# Mutating a nanobody against a DUF4440 domain-containing protein

The target is a DUF4440 domain-containing protein from leotiomyceta: MTSIIQNSSPVDVVKAFIACVRTKDVEHMRKMMHPKATACLIRENEPHFKPLAEAIDPLAKAEQELVEVSWDEVEHIDGEYATVWATWSMHWDGELHQLGSSSYSCWKSPLSGWIILTMSDVARPPNDTVRV

The starting nanobody, numbered sequentially rather than by an antibody scheme: EVQLVESGGGVVQPGGSLRLSCVASRIISSLKVMAWYRQTPGNQRDWLATILVDDYTFYADSVKGRFTVSRDNAKNTVYLQMNSLRPEDTALYYCRDLVRGYWGQGTLVTVSS

Computed backbone of the complex, before any changes:
């Protein structure tokens, strides 16, 4: 049942998508994204491109407790198109594993409301000094 | 200006309670991911508890059920409620902003009769 998502803003959809990480609810995440959604993940100063489904599907089988939270979201909307910026942290079994920032693009589907088209992010290990 | 200031340490009998506070300065405009650690002389700092931006929490096994981390965003403050204190809880207690990497100066807790 996706009626609640139909009326959500782009930023609410992205926050709900991120919140699904801790419940490992990949089925629900897939309903918040286009079937052809893509990801670009910057790790160790290299971009890695893949279907967004490939990035999230392993969550269902992860043994660790995984918790992602986000803050300082910025939303821009132009008609049926939107972007959402977010800063985030990822914790594995209670330990801060990664910090980063993400950019999402979203489309207002006539049938589903806002859904994710693309996600790109950068992730880095935690340290005593945050890069600006 | 000092980024993080702990307070509330002191001397307490075994079985007693203390509440530690960690006040963040304006340079930390809002609390995101905050943690408590403790240290005894000659040892590395041990992680105790973490609180996330949405109040989700994690605890080390050694303190689970006895310690509670919480926060008050209006006061830019993180707390550590410590109950059922034991002599082995004697340590210097630090809060840390895990996003920015800042440490406080520490507050001493001594558990002794």
């Amino acid at each position: 049942m996706t009626s609640i998502i139909q009326n959500s803003s782009p930023v609410d959809v992205v926050k709900a998508f991120i919140a699904c990480v801790r419940t490992k609810d990949v089925e629900h995440m897939r309903k918040m994204m286009h079937p052809k959604a893509t990801a670009c993940l910057i790790r160790e100063n290299e971009p890695h491109f893949k279907p967004l489904a490939e990035a999230i599907d392993p969550l269902a089988k992860a043994e660790q407790e995984l918790v992602e939270v986000s803050w300082d979201e910025v939303e821009h909307i132009d008609g049926e198109y939107a972007t959402v910026w977010a800063t985030w942290s990822m914790h594995w079994d209670g330990e801060l594993h990664q910090l980063g920032s993400s950019s999402y693009s979203c489309w207002k589907s006539p049938l589903s409301g806002w859904i994710i088209l693309t996600m790109s992010d950068v992730a880095r290990p935690p340290n005593d000094t945050v890069r600006v | 200006e000092v980024q993080l200031v702990e307070s509330g340490g002191g001397v307490v009998q075994p079985g007693g309670s203390l509440r530690l506070s960690c006040v963040a300065s304006r340079i930390i405009s809002s609390l995101k991911v905050m943690a408590w650690y403790r240290q005894t002389p000659g040892n590395q700092r041990d992680w105790l508890a973490t609180i996330l931006v949405d109040d989700y929490t994690f605890y080390a096994d050694s303190v689970k059920g006895r310690f509670t981390v919480s926060r008050d965003n209006a006061k830019n403050t993180v707390y550590l409620q410590m109950n059922s204190l034991r002599p082995e809880d004697t340590a210097l207690y630090y809060c840390r902003d895990l996003v920015r990497g800042y440490w406080g100066q520490g507050t001493l807790v001594t558990v002794s009769s």

All structures and binding changes here are computed predictions, not measurements.

## The binder loops and the target's strands

The first mutant changes V to Y at position 33 in CDR1 and L to E at position 52 in CDR2. Binder V33 rests on target W71, and binder L52 on target V67, V69 and H91. Grafting both mutations onto the parent sequence greatly loosens its predicted grip. No reliable binding arrangement emerges. Added bulk at 33 or a charge against the target's valines could each be responsible.

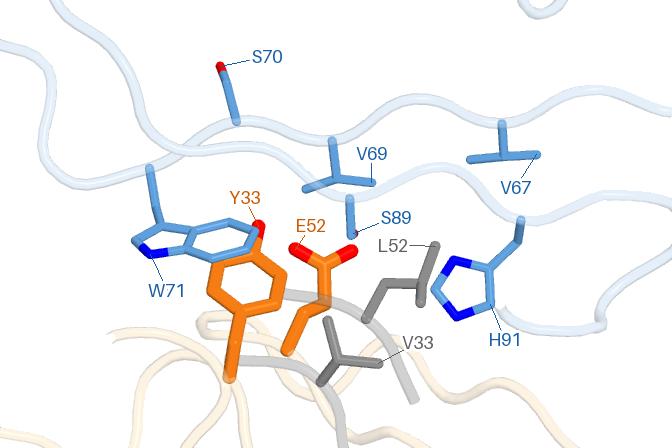
V to Y at 33 and L to E at 52 near target V67, V69, W71 and H91, with old side chains gray, new ones orange and target residues blue. Each close-up shows one of several predicted models, with close polar atoms joined by dashes; the text follows the consensus of the predictions, so the two can differ.

Next comes L to D at position 98 in CDR3, where the leucine only grazes target L96 and L99. The computed verdict is improved binding, and this mutant becomes the parent sequence. D98 itself just brushes target L96. Binder V33 gains contact with target H91, while binder R96 trades its salt bridge to target D128 for a hydrogen bond to the backbone of N127. The benefit may come from these adjustments.

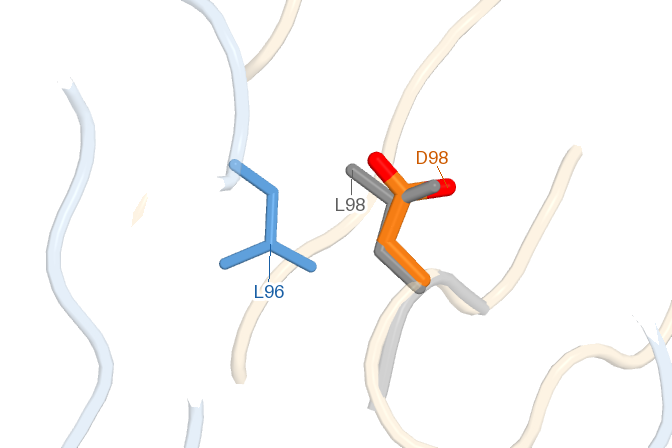
L to D at position 98, beside target L96.

The binder is now altered by L to V at position 52, which in this parent lies against target V69. Its modelled grip is thereby loosened sharply. Valine keeps that contact, binder W47 meets target G94 and E95, and binder T50 hydrogen-bonds to the G94 backbone. These gains do not explain the decline, but a shorter side chain may fill the site less well.

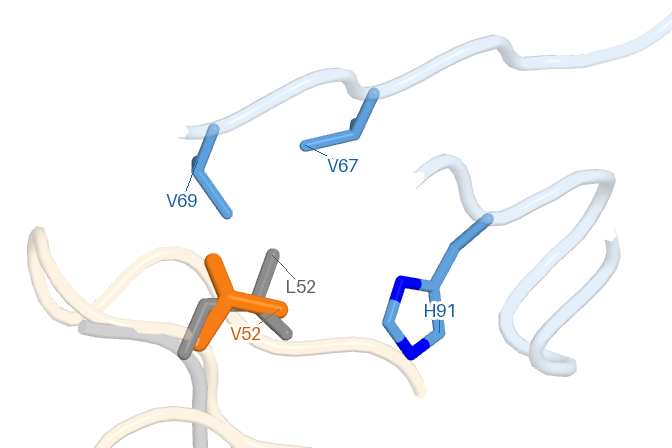
L to V at position 52, with target V67, V69 and H91.

Another change is made in CDR2: T to Y at position 50, where threonine lightly touches target H91. The predicted outcome is a steep decline. The model cannot settle on a placement for this mutant, perhaps because the large ring has no room there.

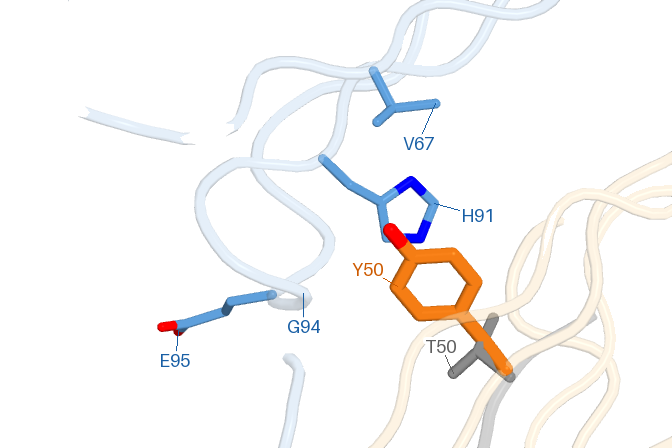
T to Y at position 50, with target V67, H91, G94 and E95.

## The CDR2 aromatics and CDR3

The next mutant combines F to L at position 58 with G to K at position 101. Binder F58 in CDR2 lies against target E65, V67, H91 and G94, while G101 in CDR3 has no lasting partner. The pair appears detrimental to predicted binding. L58 keeps only target H91 and G94. K101 lies along target N127 to T129 and hydrogen-bonds to the backbone of P126 and D128, but binder R96 loses its bond to N127. The new contacts apparently fail to offset the losses, though neither mutation is tested alone.

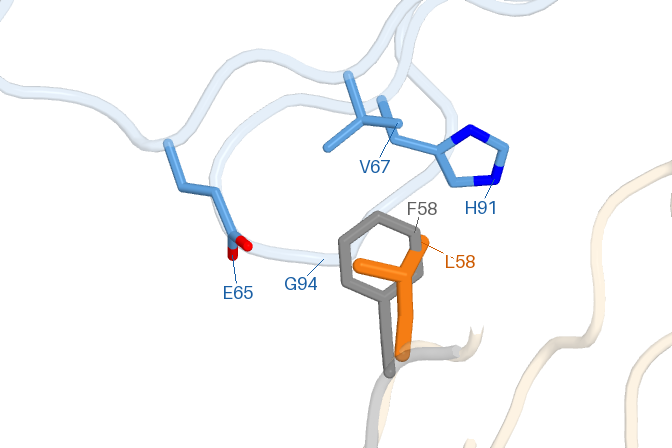
F to L at position 58, with target E65, V67, H91 and G94.

Consider Y to N at position 56 in CDR2, where tyrosine leans on target R22 and V67 and hydrogen-bonds to E65. This weakens predicted affinity greatly. N56 only skims target R22, and binder F58 loses target H91, although binder W47 and T50 gain contacts around target G94. Asparagine probably lacks the reach and flat surface to replace the ring.

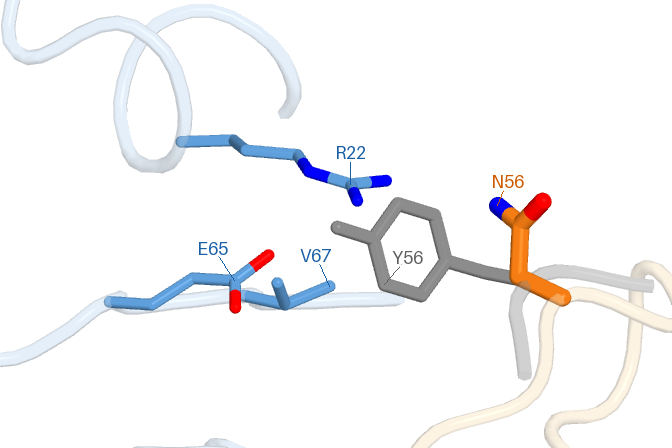
Y to N at position 56, with target R22, E65 and V67.

In CDR3, the mutation R to D at position 96 replaces an arginine that hydrogen-bonds to the backbone of target N127. Grafting it onto the parent sequence loosens the computed grip severely. No dependable complex is found. Aspartate cannot donate that bond, and its negative charge is likely unwelcome near target D128.

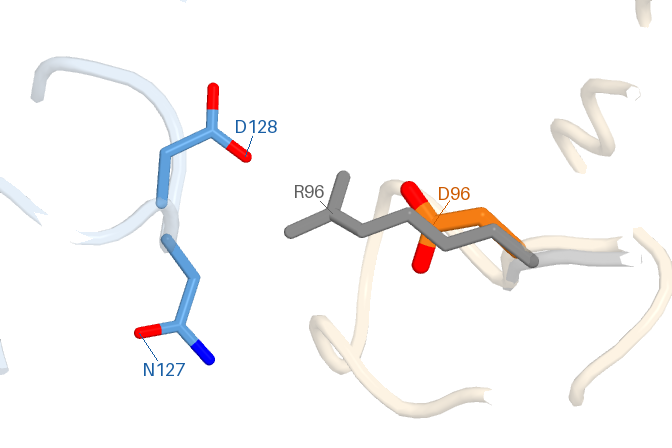
R to D at position 96, with target N127 and D128.

## Around target V69 and W71

Position 52 is revisited with L to T, again replacing the leucine against target V69. The model calls binding weakened relative to the parent sequence. T52 still touches V69, and binder W47 gains target G94 and E95. However, binder V33 leaves target W71, and binder D54 loses its salt bridge to target R22. Like valine, threonine is short and branches near the backbone, a shape that seems to suit this site poorly.

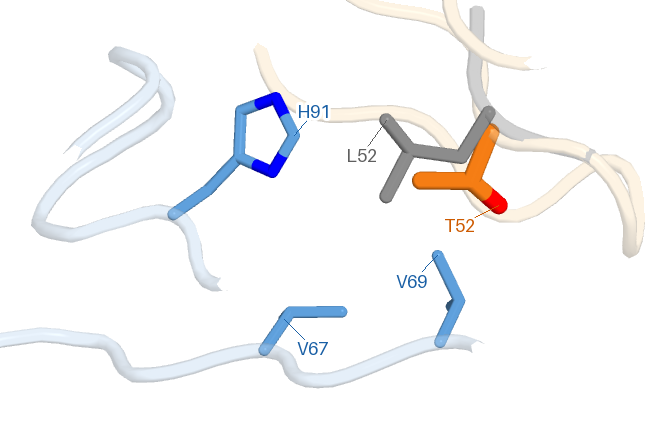
L to T at position 52, with target V67, V69 and H91.

The binder is next altered by K to Y at position 32 in CDR1 and V to M at position 99 in CDR3. Both original residues touch target W71, and K32 also forms a salt bridge with target D72. The predicted grip is thereby loosened. Both replacements keep W71, M99 adds target L99, and Y32 offers D72 a neutral hydrogen bond. Losing the charge pair may matter, but binder V33 and R96 also lose target H91 and N127, respectively, so the cause is uncertain.

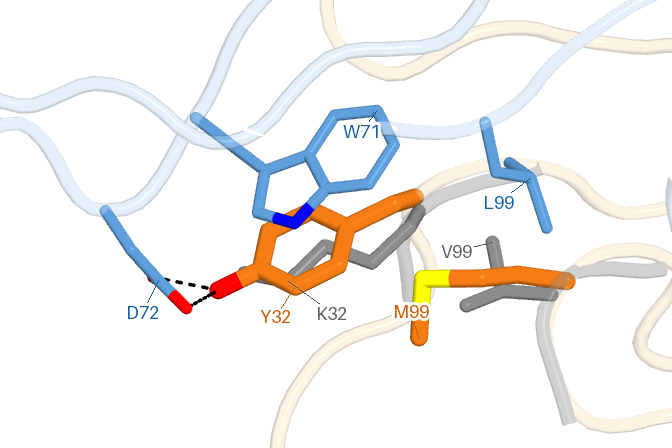
K to Y at 32 and V to M at 99, with target W71, D72 and L99.

Two changes are then made together: L to Y at position 52 and R to L at position 100. Binder L52 contacts target V69, while R100 in CDR3 has no consistent partner. The computed outcome is an improvement, and both mutations enter the parent sequence. The binder shifts, with Y52 spanning target V67, V69 and H91, and the L100 backbone hydrogen-bonding to target T129. In the framework, Y37 hydrogen-bonds to target E95 and W47 to the G94 backbone. Meanwhile, binder F58 leaves target V67 and H91, and binder V33 leaves W71. The broad tyrosine ring plausibly covers the strands better, but the credit belongs to the pair.

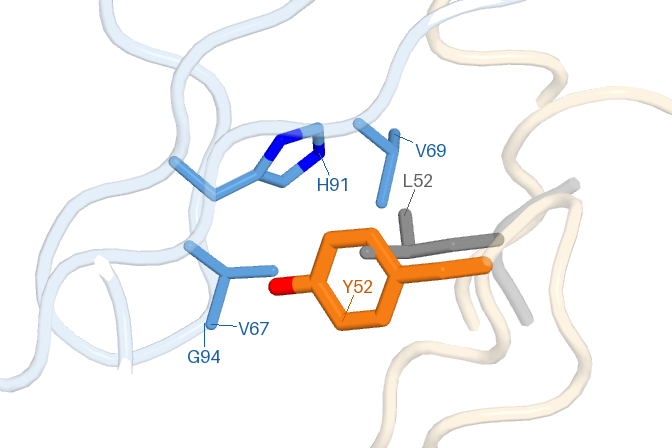
L to Y at position 52, with target V67, V69, H91 and G94.

The following mutant carries Y to W at position 52 and D to E at position 98. Binder Y52 covers target V67, V69 and H91, and D98 now hydrogen-bonds to H91 and touches target L96. The combination appears highly detrimental in the prediction. It yields no trustworthy bound structure. Both replacements are larger, so either might crowd the region around target H91.

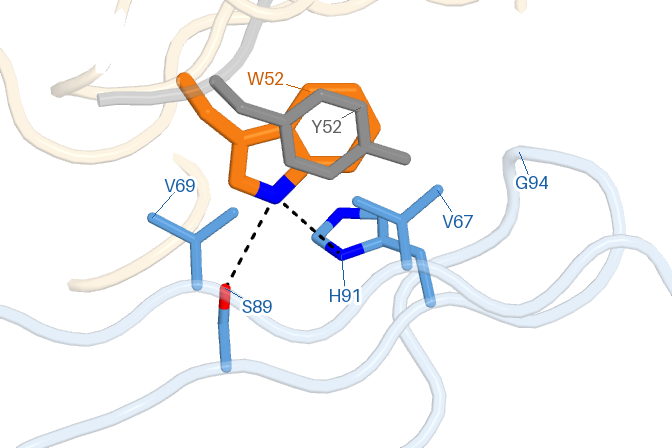
Y to W at position 52, with target V67, V69, S89, H91 and G94.

Now take K to R at position 32, where lysine lies against target W71 and pairs with D72. This leaves predicted affinity about as it is, and K32 stays. Arginine reproduces both interactions, suggesting that either long, positive side chain serves.

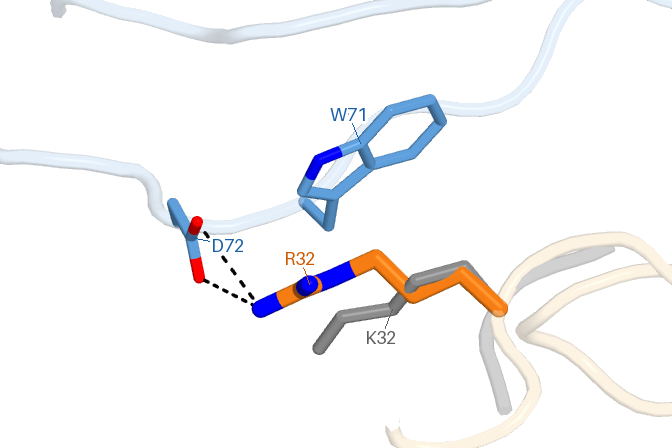
K to R at position 32, with target W71 and D72.

The mutation V to S at position 53 in CDR2 removes a valine that sits against target V69. Grafting it onto the parent sequence loosens the modelled grip. Serine gives up V69 for a hydrogen bond to the backbone of target S70, and binder V33 regains target W71. Nonpolar contact seems worth more here than a hydrogen bond that water could also supply.

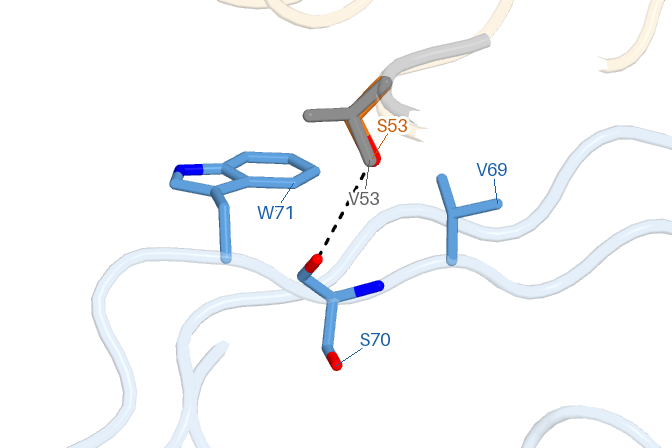
V to S at position 53, with target V69, S70 and W71.

## The target's E65 and strand residues H91 to L96

Next is F to E at position 58, whose ring now contacts target E65, D93 and G94. The computed call is improved binding, so E58 joins the parent sequence. Glutamate touches target G94 and hydrogen-bonds to its backbone, though it also brings a like charge close to target E65. With the ring already away from V67 and H91, a polar side chain may suit these surroundings enough to outweigh the repulsion.

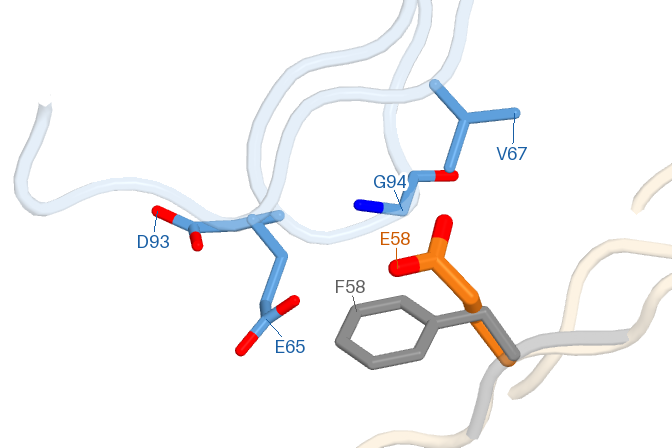
F to E at position 58, with target E65, V67, D93 and G94.

The binder is then altered by V to I at position 53, the residue against target V69. Its predicted grip is kept roughly as it was, and V53 stays. Isoleucine reaches target W71 as well, but binder K32 loses its salt bridge to target D72. The gain and loss may cancel.

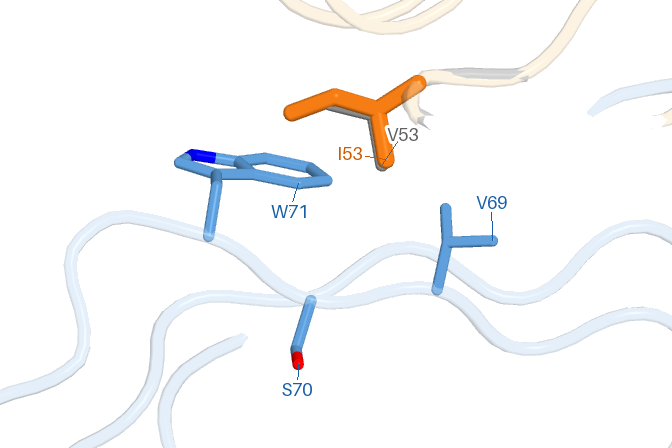
V to I at position 53, with target V69, S70 and W71.

A further mutant pairs V to I at position 53 with E to N at position 58. Binder V53 touches target V69, and E58 bonds to the target's G94 backbone. The modelled outcome is essentially no change, and the parent sequence stands. I53 again adds target W71 while binder K32 loses its salt bridge. N58 exchanges G94 for a hydrogen bond to target E65, which binder Y56 also bonds to. Since I53 alone makes little difference, position 58 probably does not need a negative charge.

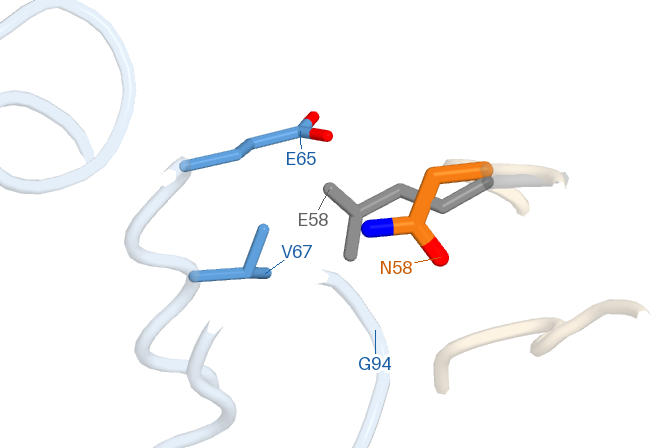
E to N at position 58, with target E65, V67 and G94.

In CDR3, D to L at position 98 and L to R at position 100 restore the starting residues. Binder D98 hydrogen-bonds to target H91 and touches L96, while L100 only brushes target N127. The pair appears strongly detrimental to computed binding. The model finds no convincing placement. Leucine cannot make the bond to H91, which is one possible cause, but R100 may contribute too.

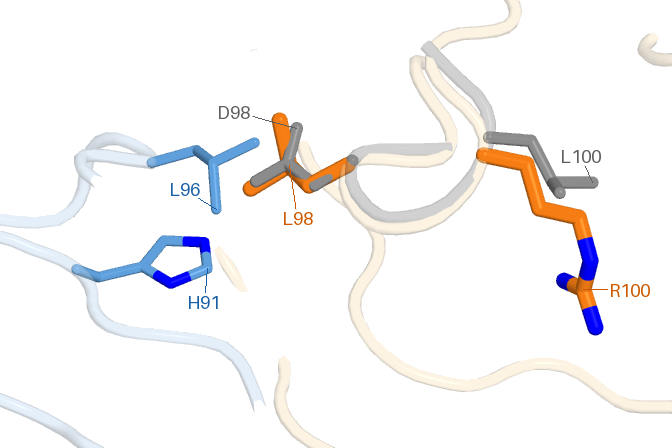
D to L at 98 and L to R at 100, overlaid on the parent's pose with target H91 and L96.

## The interface as a whole

The best design carries L to Y at position 52, F to E at 58, L to D at 98 and R to L at 100. Its interface is confidently modelled, and it is predicted to bind far better than the starting nanobody.

Its sequence is: EVQLVESGGGVVQPGGSLRLSCVASRIISSLKVMAWYRQTPGNQRDWLATIYVDDYTEYADSVKGRFTVSRDNAKNTVYLQMNSLRPEDTALYYCRDDVLGYWGQGTLVTVSS

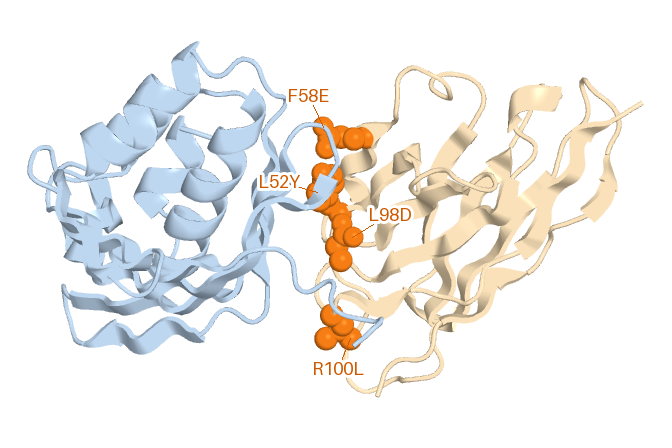
The final complex, with the target pale blue, the binder pale orange and side chains that differ from the start as orange spheres.

The predictions favor aromatic and nonpolar cover over target V67, V69 and H91: tyrosine at binder positions 52 and 56, and valine or isoleucine at 53. Around this patch they favor K or R at 32 for target D72, R at 96 near target D128, and D at 98 for target H91, kept alongside L100. With Y52 in place, polar E or N suits position 58. The modelled interface also uses binder D54 against target R22, V99 against W71, and framework Y37, W47 and W103 against target D93 to E95 and D128.

The predictions disfavor V or T at 52, S at 53, N at 56, Y at 50 and D at 96. Glutamate and tryptophan at 52 also fare badly, though each is tried only with a second mutation.